The target is a DUF306 domain-containing protein from Corynebacterium.

Target sequence: MRTPVRGTGVVTVLVTSALLLTACGDDDRAPADVTDIRWQVTAVGDASFAAAAQARTWLALGANSFTGSSGCVQFTGTLDWSGSGDSATVTFSDIATRTDGSCIPGDEFNAGQITDLLDDGPLRWTYNDANTLRHLRLWVDGDPSNGISFAG

Starting minibinder sequence: SYHEEARQALNLLRAVLRYMRRHRRRNRAGTPKYRKKVRFFQRLLRAFRRQLQRLQRARGQLSPAARQLLRQAQQQLRRDERLVREMAQ

All structures and outcomes here come from computational prediction rather than measurement, and real binding may differ.

## Candidate 1

We begin with Ala15Tyr + Lys37Gln. Ala15, on the binder's first helix, rests against target Phe109, while Lys37, on the second, forms a salt bridge with target Asp116. Compared with the starting design, our parent sequence, these edits are predicted to roughly preserve affinity.

Tyr15 keeps the Phe109 contact and reaches target Ala47. Gln37 hydrogen-bonds to Asp116, and binder Lys33 picks up salt bridges to target Asp116 and Asp120, perhaps compensating for the lost one. We keep neither edit.

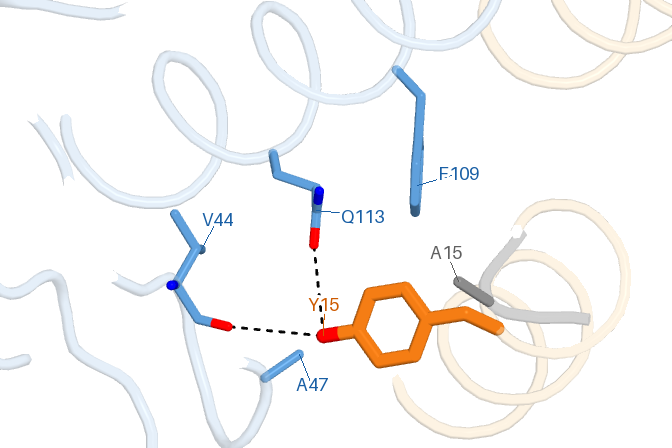
Ala15Tyr, with the old side chain in gray, the new in orange, and target residues including Ala47 and Phe109 in blue. Throughout, dashed lines are the polar contacts of just the one model drawn; only those that persist from model to model count as bonds in the text.

## Candidate 2

Leu12Asp + Ala15Tyr + Lys37Gln repeats that pair and also replaces a first-helix leucine lying against target Gly106. This sequence is expected to bind far more loosely than the parent sequence.

Asp12 only grazes Gly106, Tyr15 loses target Phe109, and Gln37 hardly reaches target Asp116. Leu12Asp is the sole difference from candidate 1, so it accounts for the drop in this setting. A carboxylate probably pays too much to shed its water where leucine sat.

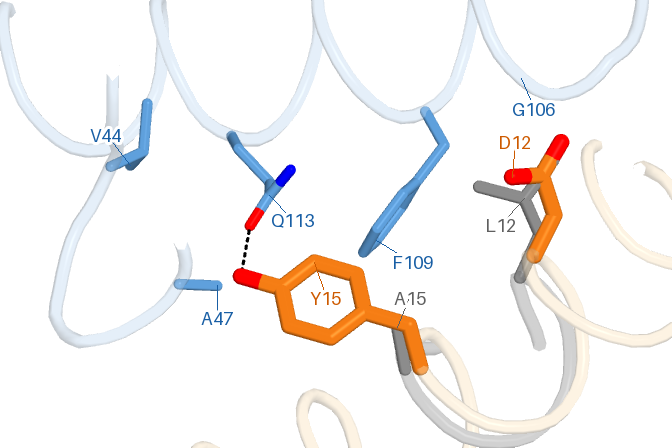
Leu12Asp and Ala15Tyr near target Ala47, Gly106 and Phe109.

## Candidate 3

Now consider Ala15Tyr + Tyr19Arg + Arg26Asn, all on the first helix. Ala15 and Tyr19 both touch target Phe109, and Tyr19 also meets target Gln113 and hydrogen-bonds to Asp116. Arg26 pairs with target Asp143. The result is modelled as a much looser binder than the parent sequence.

No reliable binding arrangement emerges. Arginine could in principle pair with Asp116, but it may be a poor substitute for a ring against Phe109.

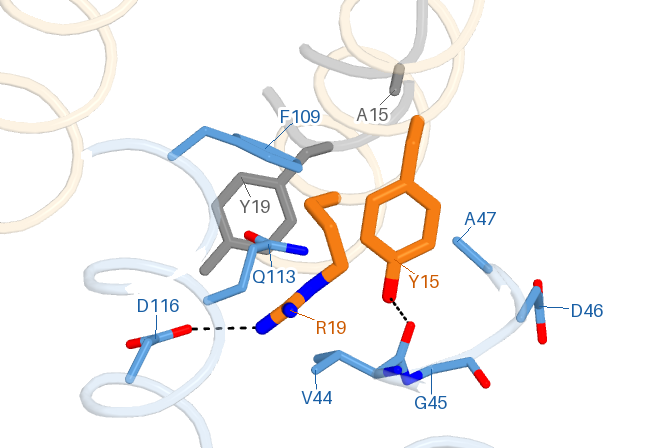
Ala15Tyr and Tyr19Arg with target Ala47, Phe109, Gln113 and Asp116.

## Candidate 4

Tyr19Arg + Phe40Lys exchanges two rings for positive charges: Tyr19 on target Phe109, and second-helix Phe40 on target Glu108. Relative to the parent sequence, the pair is predicted to reduce affinity sharply.

The binder cannot be placed with confidence. Nearby acidic residues apparently do not repay the lost aromatic packing, though we cannot separate the two edits.

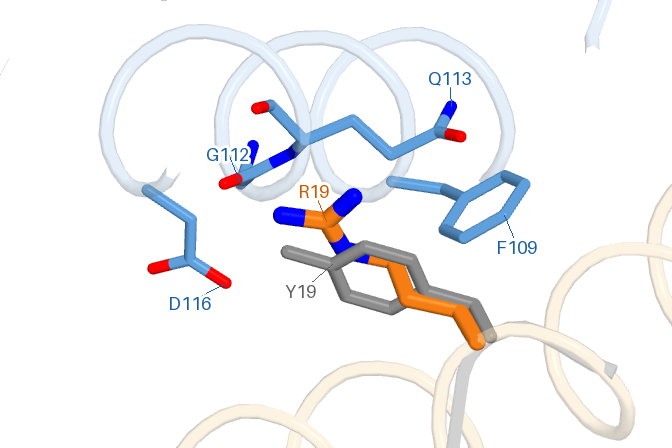
Tyr19Arg laid onto the parent sequence's pose, beside target Phe109, Gln113 and Asp116.

## Candidate 5

Next comes Ala15Tyr + His23Tyr. Ala15 touches target Phe109, while His23, further along the first helix, has no steady partner on the target. With these edits, computed binding is far looser than for the parent sequence.

Tyr15 again meets target Ala47 and Phe109, and Tyr23 just brushes target Asp116. These contacts do not explain so large a loss.

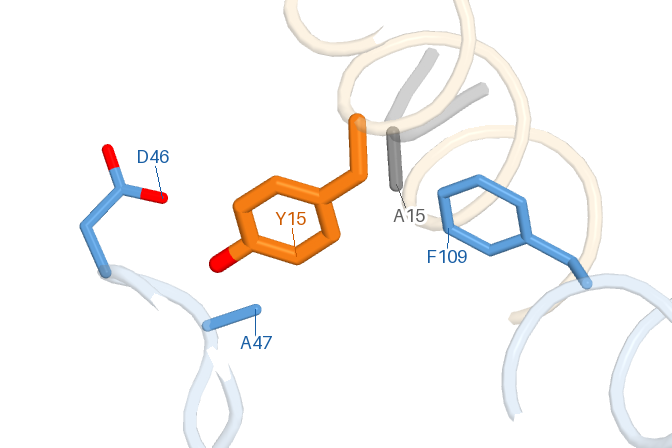
Ala15Tyr beside target Asp46, Ala47 and Phe109.

## Candidate 6

Arg26Asn + Lys37Gln puts neutral amides in place of the residues that form salt bridges with target Asp143 and Asp116, respectively. This is predicted to be a tighter binder than the parent sequence.

Asn26 makes no lasting target contact, Gln37 hydrogen-bonds to Asp116, and binder Lys33 again pairs with target Asp116 and Asp120. The Asp143 bridge thus seems dispensable, and Lys33 may cover for Lys37. We carry both edits forward as the new parent sequence.

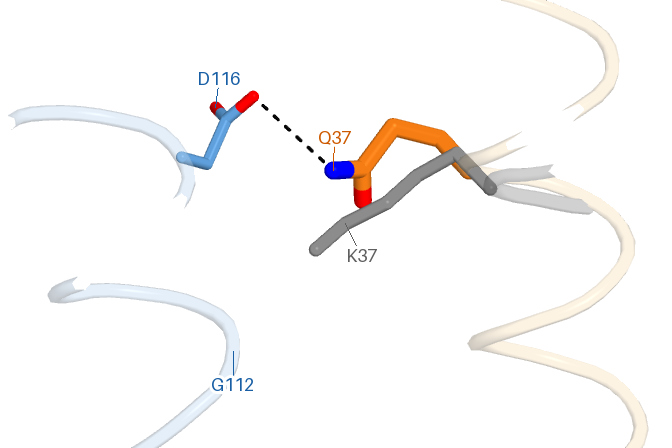
Lys37Gln next to target Gly112 and Asp116.

## Candidate 7

On this background we have Ala15Tyr + Tyr19Arg + Phe40Lys. Ala15 and Tyr19 sit against target Phe109, and Phe40 now touches target Glu108 and Gly112. The edits are expected to lower affinity greatly from that of the parent sequence.

There is no dependable pose. A new ring at position 15 seems unable to make up for those removed at 19 and 40.

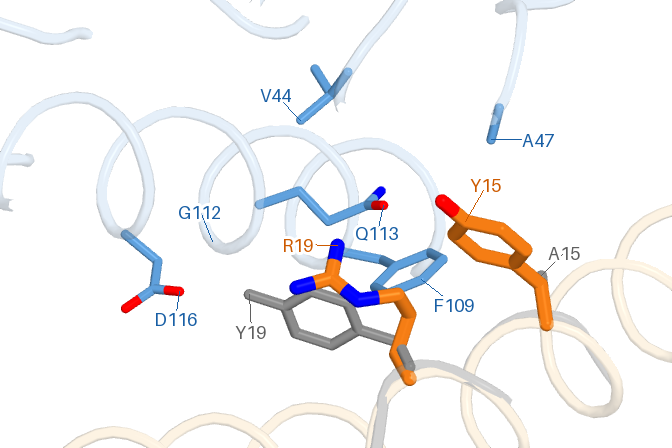
Ala15Tyr and Tyr19Arg superimposed on the parent sequence's pose, near target Ala47, Phe109 and Asp116.

## Candidate 8

Val16Met + Arg43Met changes a first-helix valine that touches target Phe109 and a second-helix arginine with no stable target contact. The sequence is modelled to bind much more loosely than the parent sequence.

Its placement is uncertain. The longer methionine at 16 might crowd Phe109, but losing the charge at 43 could also matter.

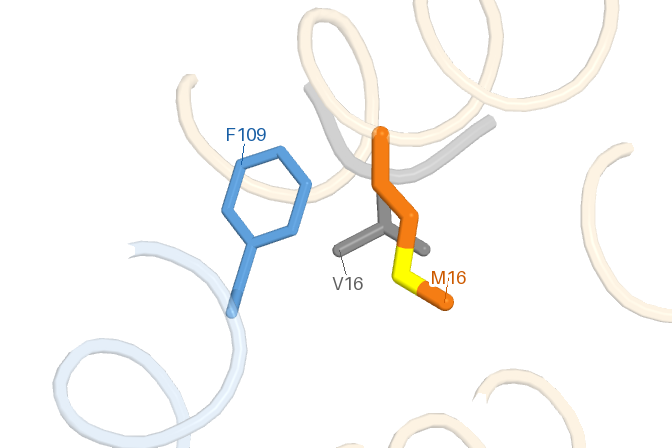
Val16Met beside target Phe109.

## Candidate 9

Turn to the second helix and Leu44Met + Ala47Gln. Leu44 lies against target Pro105, Glu108 and Phe109, and the binder's Ala47 also meets Pro105. The predicted result is a far looser binder than the parent sequence.

We have no trustworthy contacts to inspect. Plausibly, longer and more flexible side chains disturb a close fit around the rigid proline.

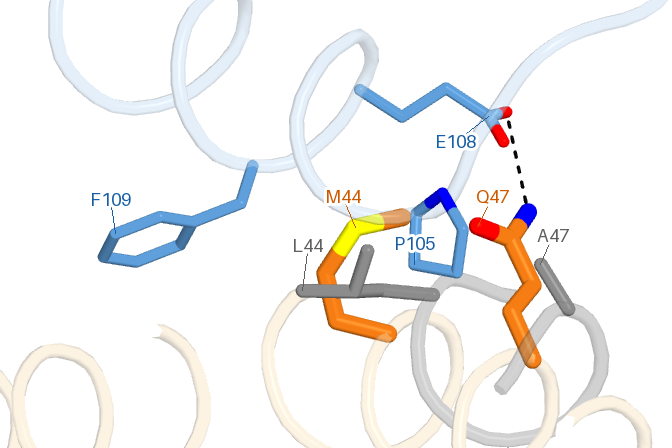
Leu44Met and Ala47Gln with target Pro105, Glu108 and Phe109.

## Candidate 10

In Tyr19Arg + Arg43Asp + Gln68Arg, only Tyr19 starts with steady target contacts, to Phe109, Gln113 and Asp116. Arg43 and third-helix Gln68 have none. Against the parent sequence, these edits are computed to reduce affinity severely.

The complex is poorly defined, as in each earlier Tyr19Arg candidate. That points toward the missing tyrosine, although it has never been changed alone.

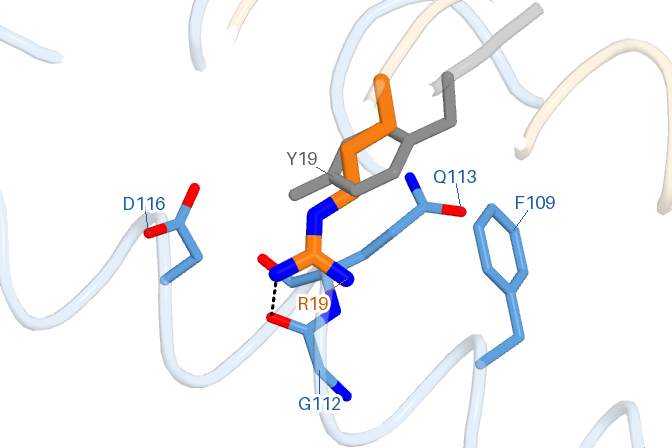
Tyr19Arg among target Phe109, Gly112, Gln113 and Asp116.

## Candidate 11

Take Val16Ile + Lys36Ala + Phe48Ala. Val16 touches target Phe109. On the second helix, Phe48 touches target Pro105, and Lys36 has no regular target partner. This sequence is expected to hold the target far more loosely than the parent sequence does.

Ile16 retains Phe109, and neither new alanine engages the target. Binder Leu44 and Ala47 also lose Pro105, although Leu12 gains contacts with it and Phe109. The likeliest reading is that removing the Phe48 ring loosens the whole cluster around the proline.

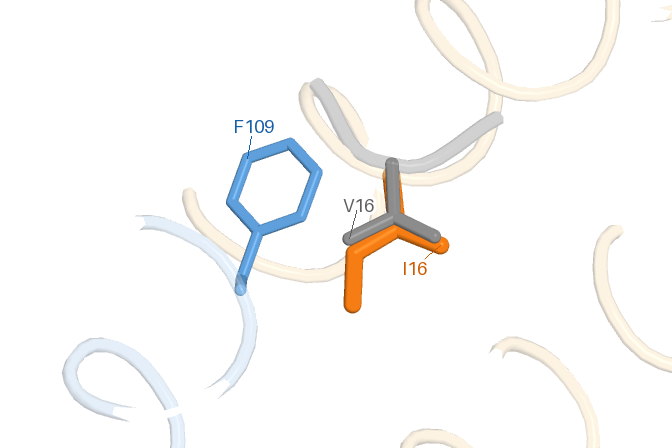
Val16Ile next to target Phe109.

## Candidate 12

Here the edits are Ala15Gln + Gln37Lys + Phe40Trp. Ala15 touches target Phe109, Gln37 hydrogen-bonds to target Asp116, and Phe40 rests on target Glu108 and Gly112. The resulting binder is modelled as tighter than the parent sequence.

Gln15 keeps the Phe109 contact, and Trp40 spans Phe109 and Gly112. Lys37 restores its Asp116 salt bridge, while binder Lys33 loses both of its bridges and Leu12 eases off target Gly106. The larger indole may cover Phe109 better, with room left by the target's glycine, but no edit is isolated. All three enter the parent sequence.

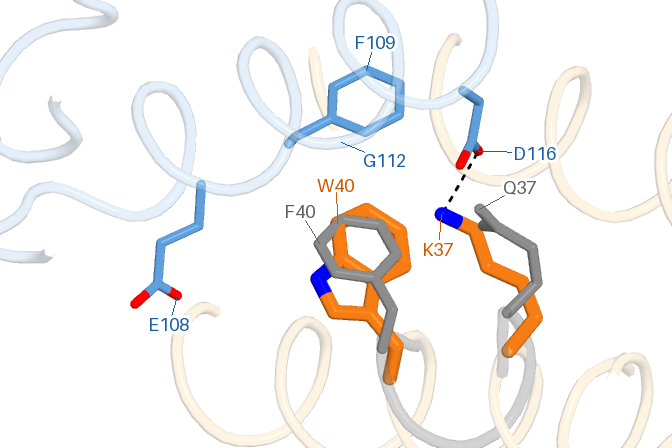
Phe40Trp and Gln37Lys with target Glu108, Phe109, Gly112 and Asp116.

## Candidate 13

Lys37Gln + Phe48Leu + Gln51Phe alters the salt bridge to target Asp116 and two second-helix contacts with target Pro105. Compared with the updated parent sequence, it is predicted to weaken affinity greatly.

Gln37 hydrogen-bonds to Asp116, and Phe51 and binder Leu12 reach Pro105. However, Leu48 only skims the proline, and binder Ala47 loses it. Since glutamine at 37 was tolerated earlier, suspicion falls on the reshaped packing around Pro105.

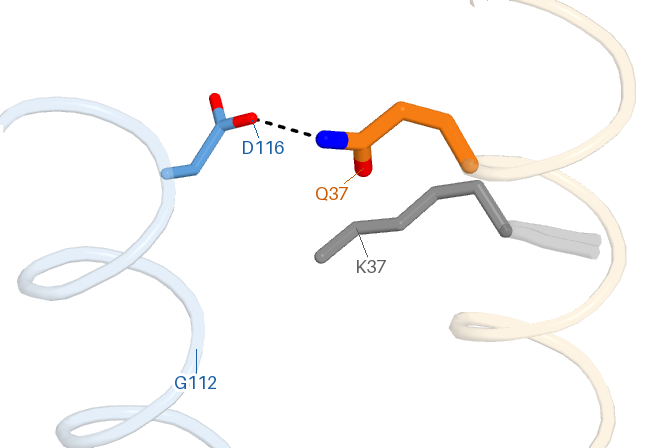
Lys37Gln beside target Gly112 and Asp116.

## Candidate 14

Tyr19Arg + Trp40Lys + Arg43Asp replaces both rings touching target Phe109 and reverses a charge that has no steady target contact. We get much looser predicted binding than with the parent sequence.

No convincing pose appears, which fits the idea that Phe109 needs nonpolar cover that charged side chains supply poorly.

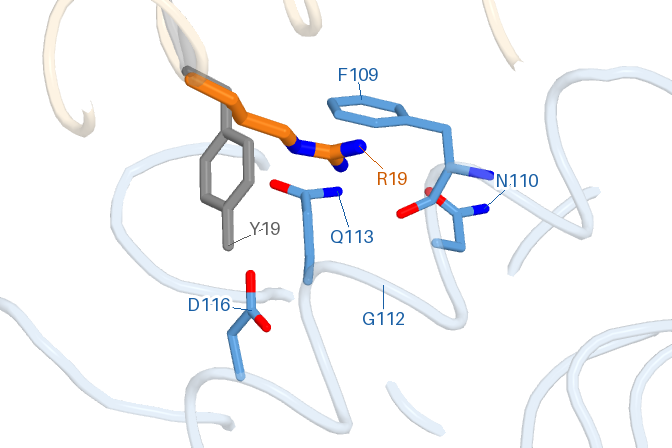
Tyr19Arg overlaid on the parent sequence's pose, with target Phe109, Gln113 and Asp116.

## Candidate 15

Leu12Phe + Val16Phe + Gln51Tyr introduces three rings. Leu12 lightly brushes target Gly106 and Phe109, Val16 touches Phe109, and Gln51 meets target Pro105. This is expected to be a far looser binder than the parent sequence.

Its position on the target is unresolved. The added bulk may overfill the interface, though we cannot say where. The parent sequence stands.

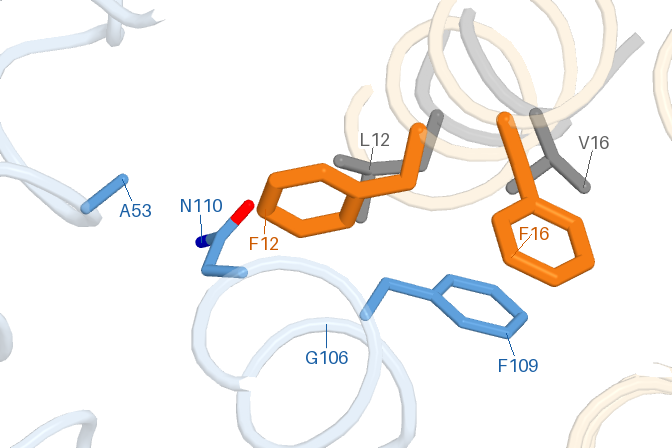
Leu12Phe and Val16Phe near target Gly106, Phe109 and Asn110.

## What the target wants

The best design overall is candidate 12, which differs from the start by Ala15Gln + Arg26Asn + Phe40Trp and has a confidently predicted interface.

Final sequence: SYHEEARQALNLLRQVLRYMRRHRRNNRAGTPKYRKKVRWFQRLLRAFRRQLQRLQRARGQLSPAARQLLRQAQQQLRRDERLVREMAQ

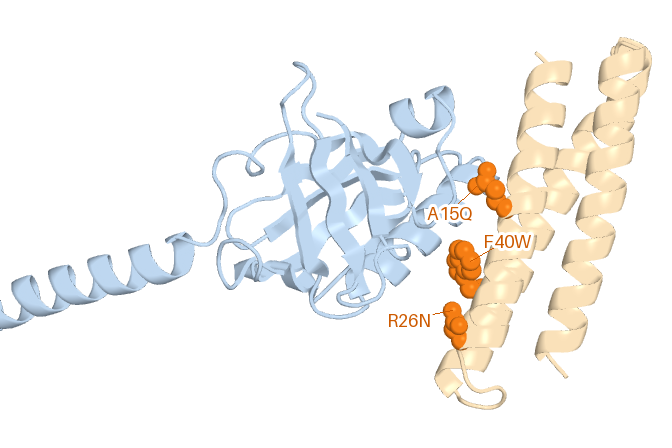
The final complex, with the target in pale blue, the binder in pale orange, and Ala15Gln, Arg26Asn and Phe40Trp as orange spheres.

The predictions favor close packing around two target residues, Phe109 and Pro105. Around Phe109, the binder does best with aromatic Tyr19 and Trp40, aliphatic Val16 and Leu44, and neutral Gln15. Around Pro105, it does best with small Ala47, aromatic Phe48 and Gln51.

Polar contacts complete the site. Target Asp116 takes a hydrogen bond from binder Tyr19 and accepts either lysine or glutamine at 37. Binder Arg22 pairs with target Asp46, while position 26 needs no salt bridge.

The predictions argue against aspartate at 12, charges in place of the rings at 19 and 40, a smaller side chain at 48, and longer or bulkier ones at 16, 44, 47 and 51. Most of these lessons come from combined edits, so they are firmer for each patch than for any single position.